Scientist: The target is a DUF1795 domain-containing protein from Mangrovibacter.

Target sequence: MKKSTRSEQATEAFTFSVSRSAASIDDKLHDVAASMIRELEESLADFRLNSFEIIDVDGLPAAELFYEFKSDNTPVHQKQTVLLLDDPVMGKKKVCYIGTCVGGYSESDIEQYRKMIRGIRFQHGK

Starting minibinder: RRLRIEPRPVIIDGEEYLLFTIEEDGEEFPIIAPLPPEEIEDPEGVFRRNRRTIRIVLRNYRIQRRR

Backbone model:
Amino acid sequence: MKKSTRSEQATEAFTFSVSRSAASIDDKLHDVAASMIRELEESLADFRLNSFEIIDVDGLPAAELFYEFKSDNTPVHQKQTVLLLDDPVMGKKKVCYIGTCVGGYSESDIEQYRKMIRGIRFQHGK
Amino acid sequence: RRLRIEPRPVIIDGEEYLLFTIEEDGEEFPIIAPLPPEEIEDPEGVFRRNRRTIRIVLRNYRIQRRR
């Protein structure tokens, strides 16, 4: 313990990212999530959807996806939380929060993702 | 086309993270990786260890931005 050297192996790295894009005024959350699942399934090797749920994030509905696939024969697990936000200046926006773990999610990775999602407040970009 | 990656420490809710800013097609795409509190000394090493994950997330970004 006192002599432990951190070994930062790529298969254990958890990352969190945010993607923002325009959405149509007519987009509905469930339809957007279903379309996204189809696109991921068509593009990612060995894609497997583990779960899909509608959850609450800071008072707004969000679609939470949990899935796995392979990248260069390496297993990858991802969670995404998808929201549609109405911006009075910019119009409707699709915001995706993405947690990625090469080699699979541990319980601590799941909890870290959950902490980040619970900390979201709808303001400006993070 | 050309990927610009400049890791910078950031603080989110009182915790330190390493931010990688990826620029592609004139748009910036942030990726946040945990920075262990007791070993905040090698951001280039953290980037190297996350290179595969960064590529995967960038592919997600491309998939999800296509119509």

All structures and binding effects here are inferred by computation rather than observed.

Tell me whether the binder swap R49E loses or gains affinity relative to the starting design.

Colleague: It is predicted to lose affinity. The swap reverses a charge in the binder's helix, but neither version settles into a reliable position on the target, so contacts cannot say why.

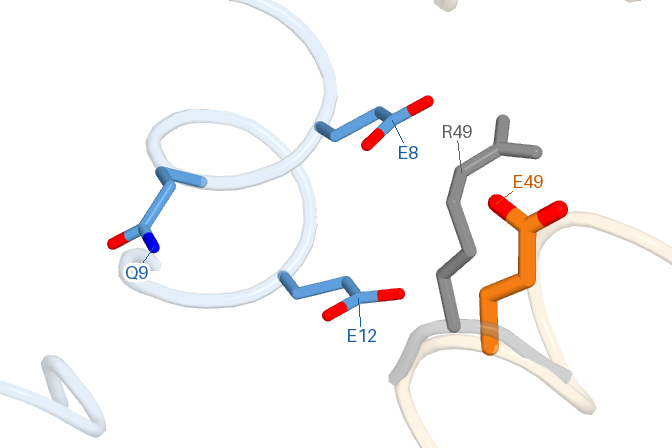
R49E near target Glu8, Gln9 and Glu12, with the old side chain gray, the new one orange and target residues blue. The close-ups each come from a single predicted structure, whose polar contacts are dashed; the description keeps to bonds found in a majority of the models.

Scientist: Does I31V/R59E bind more tightly than the incumbent, our best design so far?

Colleague: No, less tightly, by prediction. It shortens a side chain in the binder's fourth strand and reverses another helix charge. Placement remains uncertain, so neither swap can be blamed.

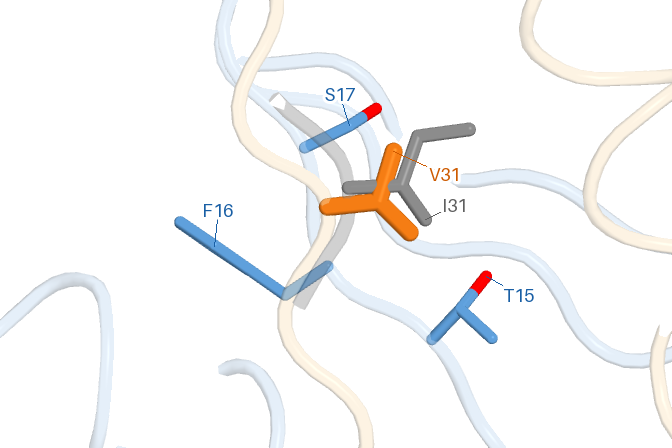
I31V beside target Thr15, Phe16 and Ser17.

Scientist: Explain whether N50D/R52L/I63L gains or loses affinity.

Colleague: It loses predicted affinity. These helix swaps add an acid, remove a positive charge and reshape a hydrophobic side chain, without producing a dependable docking to interpret.

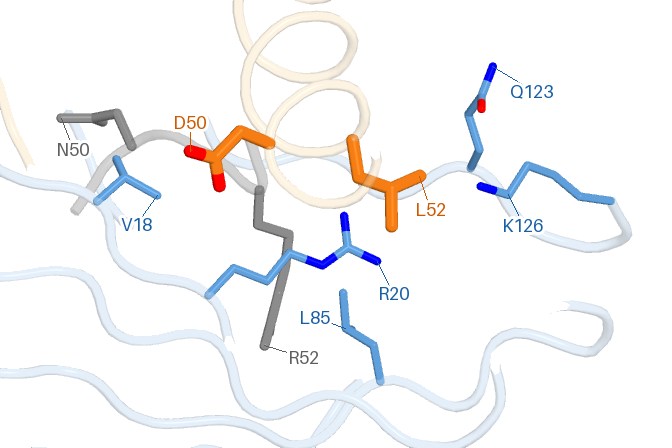
R52L and N50D near target Val18, Arg20 and Leu85, with the old binder laid onto the new pose.

Scientist: Is I32K/P36D/I56H a loss or a gain?

Colleague: A computed loss. Hydrophobic isoleucines in the fourth strand and helix become polar, and a loop proline becomes acidic. That might remove useful nonpolar surface, but the complex is too uncertain to tell. The starting design remains the incumbent.

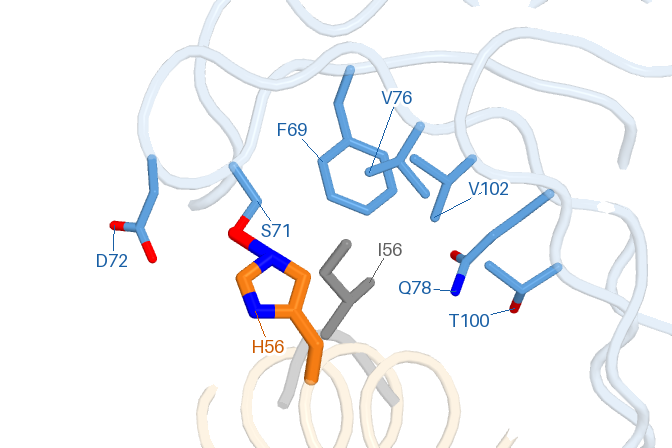
I56H among target Phe69, Ser71, Val76 and Val102.

Scientist: Does I32L/T53S bind more tightly?

Colleague: Yes, it is predicted to, and it becomes the incumbent. The binder now has a well-defined position. Its Leu32, in the fourth strand, rests against target Phe16, and their backbones hydrogen bond as paired strands do. Ser53 in the helix touches and hydrogen bonds to target Thr15. Strand and helix thus grip the same target strand, though the credit cannot be divided between the swaps.

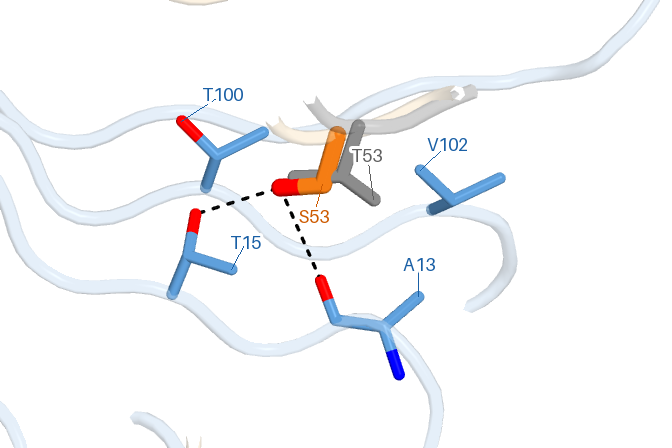
T53S with target Ala13, Thr15, Thr100 and Val102.

Scientist: Explain how R59V/R67Y affects affinity.

Colleague: Predicted affinity falls sharply, and the docking becomes unreliable. In the incumbent, helix residue Arg59 hydrogen bonds to the backbone of target Ser43, while terminal Arg67 forms a salt bridge with target Glu39. Valine lacks a side-chain donor and tyrosine lacks the charge, so either could weaken the hold on that target helix.

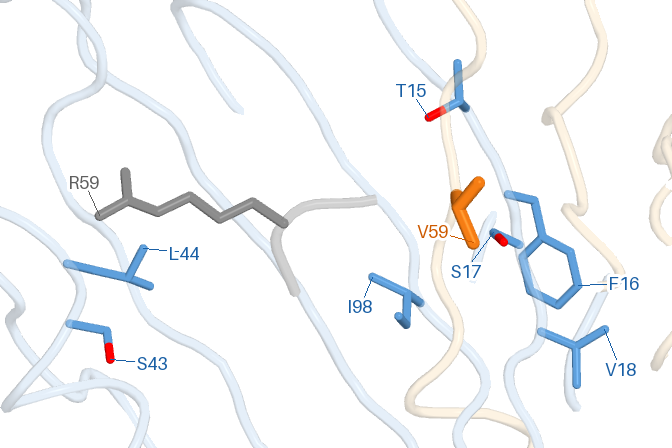
R59V with target Ser43, Leu44 and Ile98, the variant laid onto the earlier design's pose.

Scientist: Tell me whether Q64E loses or gains affinity.

Colleague: It is expected to lose affinity. The binder's Gln64, late in the helix, lies against target Met36, hydrogen bonds to Gln80, and bonds through its backbone to Lys94. With glutamate, no clear placement survives. The shape is similar, so the likely trouble is exchanging a neutral amide for a charge in a partly hydrophobic site.

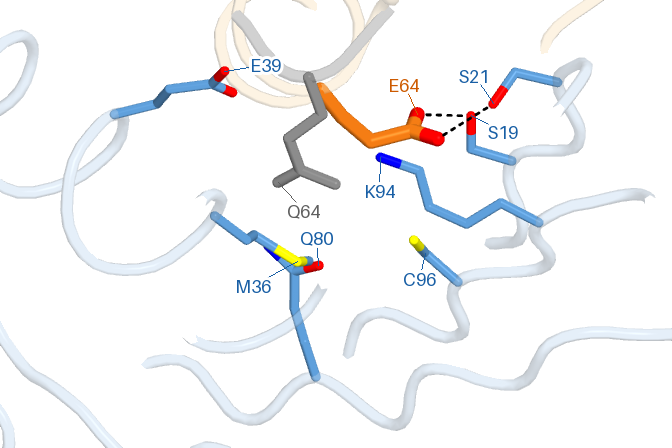
Q64E with target Met36, Glu39, Gln80 and Lys94.

Scientist: Does P30L bind more tightly than the incumbent?

Colleague: Yes, more tightly in the prediction, so it is carried forward. Pro30, in the fourth strand, touches target Val18 and bonds through its backbone to Ser17. Leu30 instead pairs backbone to backbone with Val18. Proline has no backbone NH, so replacing it plausibly extends the strand pairing. Binder Ile31 also gains contact with target Ser17, and Ile63 with Leu40, although Asp13 loses its salt bridge to target Lys115.

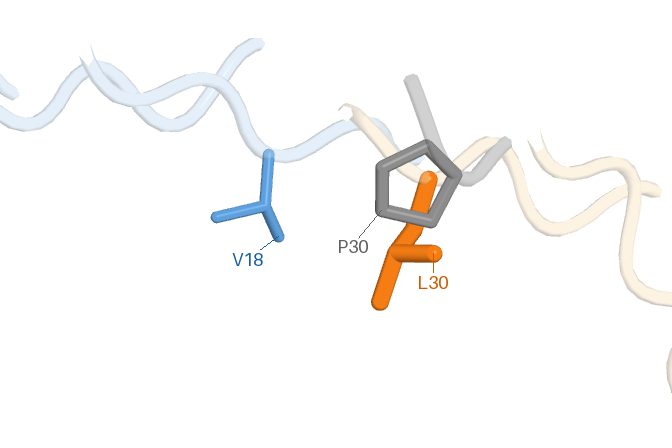
P30L beside target Val18.

Scientist: Explain whether N50F/S53T gains or loses affinity.

Colleague: It loses modelled affinity. Both helix positions still touch target Thr15, and Thr53 reaches Thr100, but Ser53's hydrogen bonds to target Thr15 and Glu12 disappear. So does the bond from binder Tyr17 to target Gln112. Threonine's extra methyl may disturb the geometry, though the bulky Phe50 could be responsible too.

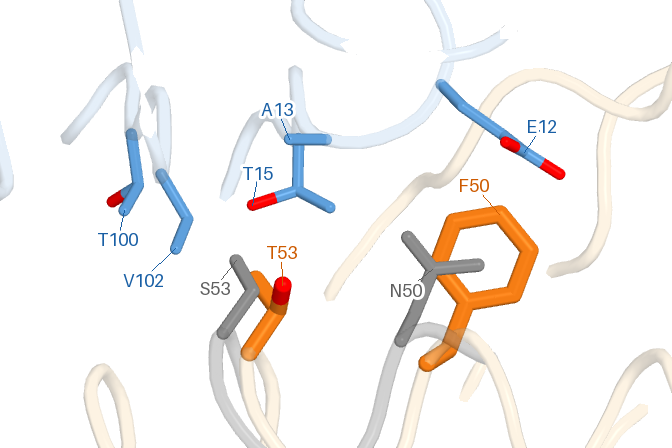
S53T and N50F with target Glu12, Thr15 and Thr100.

Scientist: Is N60D/R66L a loss or a gain?

Colleague: A large predicted loss, with no trustworthy docking left. In the binder's helix, Asn60 hydrogen bonds to target Gln78 and sits against Ile98, whereas Arg66 has no lasting contact. I suspect aspartate's charge beside that hydrophobic residue, but the swaps are not separated.

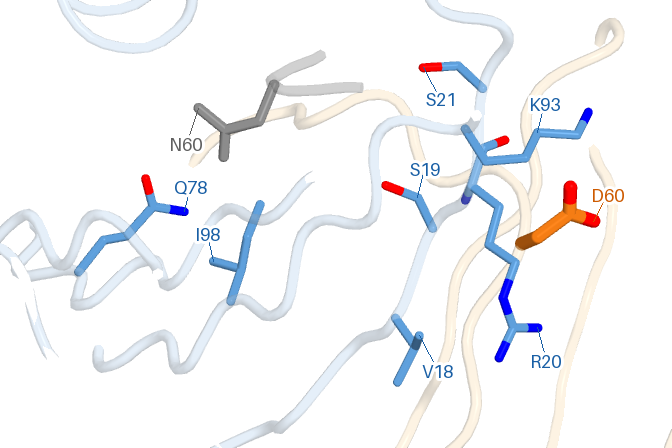
N60D with target Val18, Gln78 and Ile98, the variant laid onto the earlier design's pose.

Scientist: Does F29W bind more tightly?

Colleague: No, it is predicted to bind far less tightly. Phe29, in the binder's fourth strand, leans on target Ser19, and with tryptophan the whole placement becomes doubtful. The larger ring may not fit next to the paired strands.

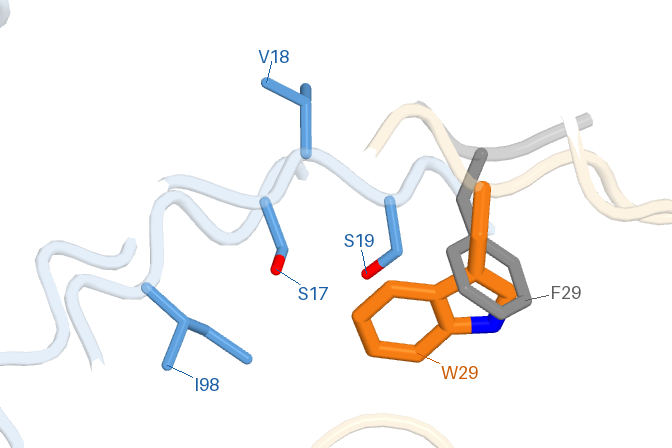
F29W with target Ser17, Val18, Ser19 and Ile98.

Scientist: Explain whether N50H/Q64L gains or loses affinity.

Colleague: Its computed affinity drops. His50 touches target Ala13 rather than Thr15. Leu64 keeps the contacts with target Met36 and Lys94 and adds Leu40, but cannot hydrogen bond to Gln80. Binder Arg52 also leaves target Val102, and Ile63 leaves Leu40. Together with Q64E, this suggests that position 64 prefers a neutral amide, though His50 clouds the comparison.

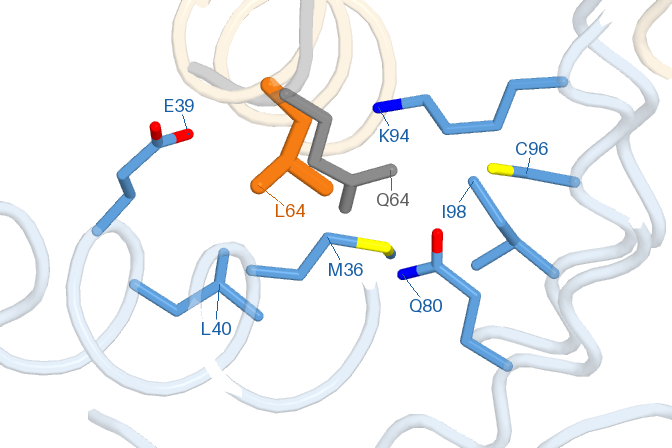
Q64L with target Met36, Leu40, Gln80 and Lys94.

Scientist: Tell me whether F29L loses or gains affinity.

Colleague: It gains a great deal of predicted affinity and becomes the incumbent. The contacts do not explain this: Leu29 only grazes target Ser17, Val18 and Ser19, where phenylalanine pressed on Ser19, and binder Ile63 loses touch with target Leu40. Since tryptophan fares worst and leucine best, I infer that less bulk lets the strand settle more comfortably.

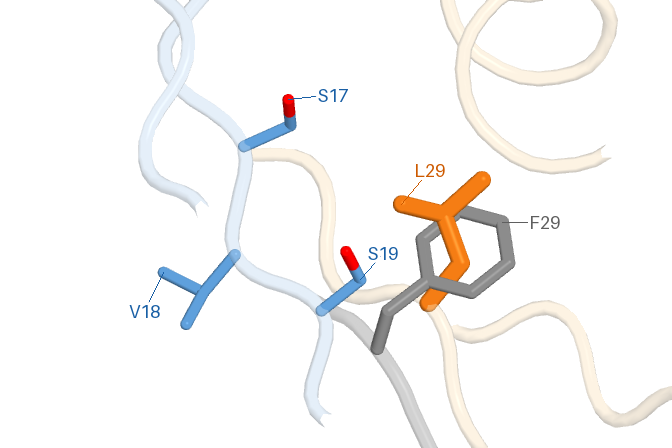
F29L beside target Ser17, Val18 and Ser19.

Scientist: Does E23Y bind more tightly?

Colleague: No, less tightly, as modelled. This position in the binder's third strand makes no persistent target contact as glutamate or as tyrosine, so the interface offers no explanation.

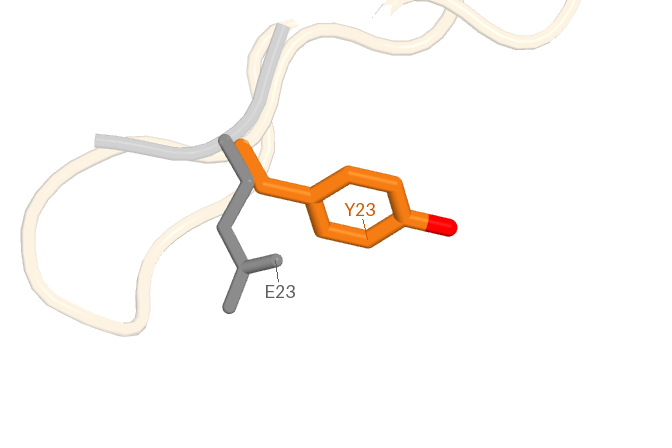
E23Y, with no target residue close enough to draw.

Scientist: Explain what I56L/N60H does to affinity.

Colleague: It is expected to lower it greatly, and the binder no longer docks convincingly. Helix residue Ile56 nestles against target Phe69, Ser71 and Val76, and Asn60 meets Gln78 and Ile98. Leucine branches differently and histidine is larger than asparagine, so either might spoil a close fit against the target's strands.

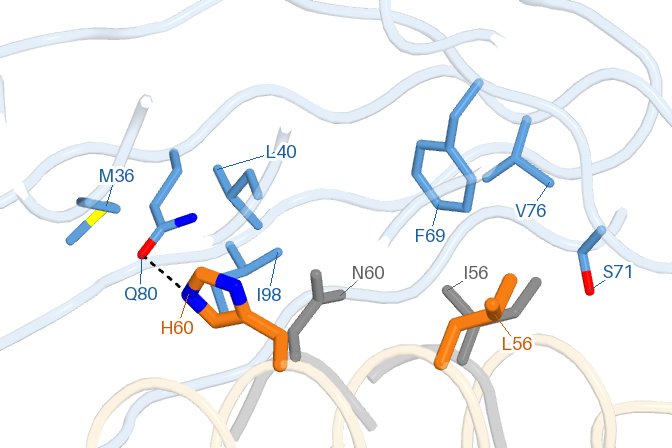
N60H and I56L with target Phe69, Ser71, Val76 and Ile98.

Scientist: Is E27V a loss or a gain?

Colleague: A large computed loss. Both side chains, in the binder's fourth strand, only brush target Arg20, although valine gives up any charge attraction there. Elsewhere, binder Tyr17 loses target Met116, Tyr61 loses Ser19, and Ser53 loses its hydrogen bond to Thr15. Leu29 and Ile63 gain contacts with target Ser19 and Leu40, apparently too little to compensate. The acid may help orient the whole binder.

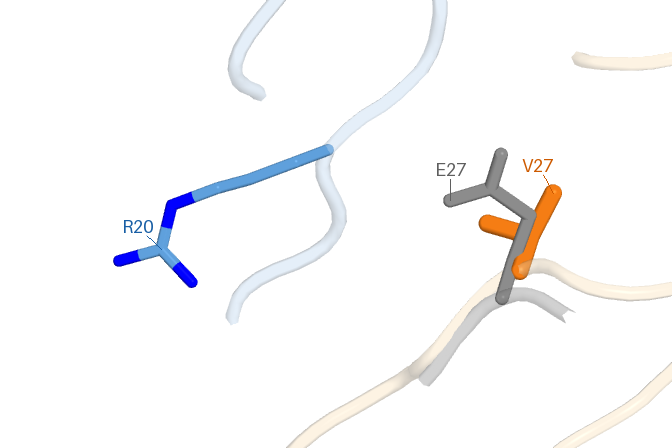
E27V near target Arg20.

Scientist: Does E16L bind more tightly?

Colleague: No, about as tightly, by prediction, so the incumbent stays. Neither side chain at this third-strand position engages the target consistently. Binder Ile12 loses contact with target Met116, at no evident cost.

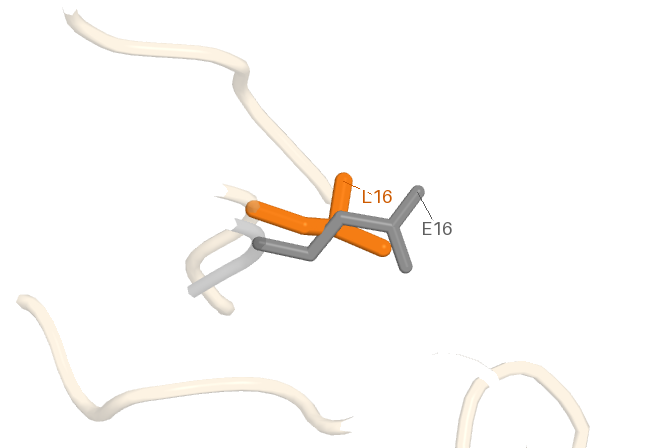
E16L, with no target residue close enough to draw.

Scientist: Explain whether R1G/R2H/L3I gains or loses affinity.

Colleague: It gains predicted affinity and takes over as incumbent. None of these residues at the binder's N-terminus holds on to the target, before or after. Distant Gln64 does add contact with target Leu40, but any effect is presumably indirect, and no single swap can be credited.

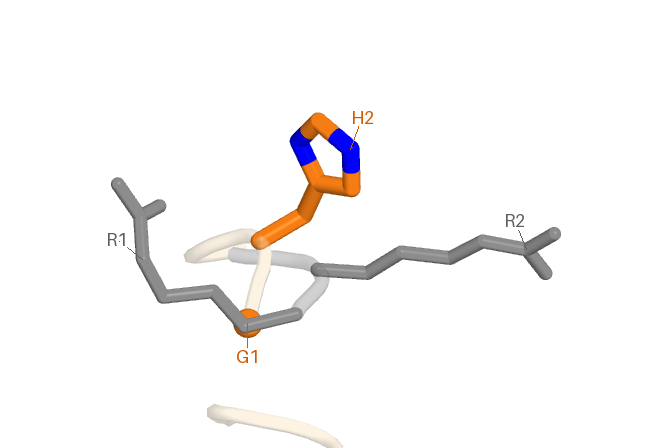
R1G and R2H, with no target residue close enough to draw.

Scientist: Tell me whether Y61W/R67H loses or gains affinity.

Colleague: It is predicted to lose affinity. Tyr61 in the binder's helix rests on target Ser19, which tryptophan merely skims. Arg67's faint contact with target Ala22 vanishes with histidine. Binder Glu27 picks up target Ser21 but loses a salt bridge to Lys93, Asn60 leaves Ile98, and Gln64 loses its backbone bond to Lys94. The larger ring may displace the helix, though His67 could contribute.

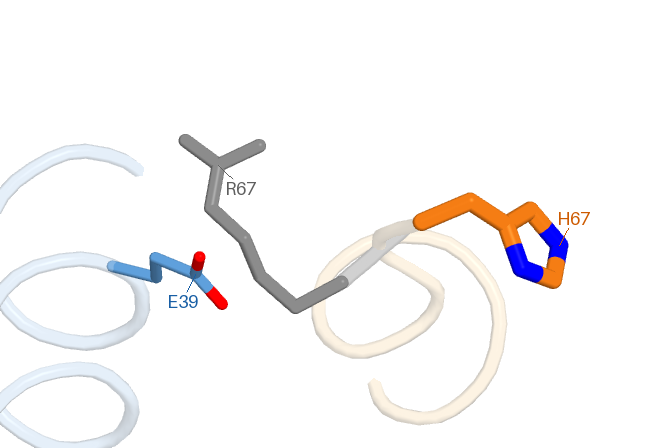
R67H near target Glu39.

Scientist: Which design is best overall?

Colleague: The one carrying R1G/R2H/L3I/F29L/P30L/I32L/T53S. It has a well-defined modelled interface and is predicted to bind far better than the start.

Final sequence: GHIRIEPRPVIIDGEEYLLFTIEEDGEELLILAPLPPEEIEDPEGVFRRNRRSIRIVLRNYRIQRRR

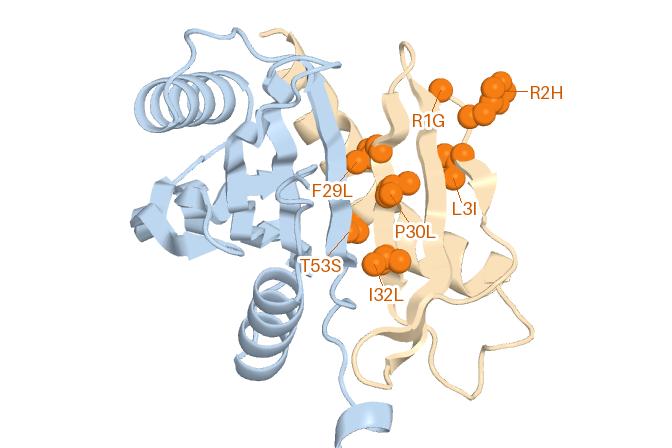
The whole final complex, with the target pale blue, the binder pale orange and side chains that differ from the start as orange spheres.

Scientist: What does this target want from a binder?

Colleague: The predictions favor a strand that pairs with the target's Phe16 to Val18 stretch. Binder Leu30 and Leu32 supply the backbone bonds, with Ile31 against target Ser17. Position 29 does better with leucine than with an aromatic ring, and position 27 with an acid, within reach of target Lys93.

Alongside that strand, they favor a helix mixing nonpolar contact with hydrogen bonds. Binder Ile56 fits against target Phe69 and Val76, Tyr61 against Ser19, and Ile63 against Glu39, Ser43 and Leu44. Small, polar Ser53 bonds to target Thr15, the neutral amides Asn60 and Gln64 to Gln78 and Gln80, and the long Arg52 and Arg59 to Thr74 and the Ser43 backbone. Binder Ile12 and Tyr17 also cover target Met116. Many of these preferences rest on contacts or combined swaps, so they are tentative.

The predictions most directly disfavor proline at binder position 30, tryptophan at 29, valine at 27 and glutamate at 64. They also suggest caution with charge or extra bulk at 60, and with treating positions away from the interface as free to change.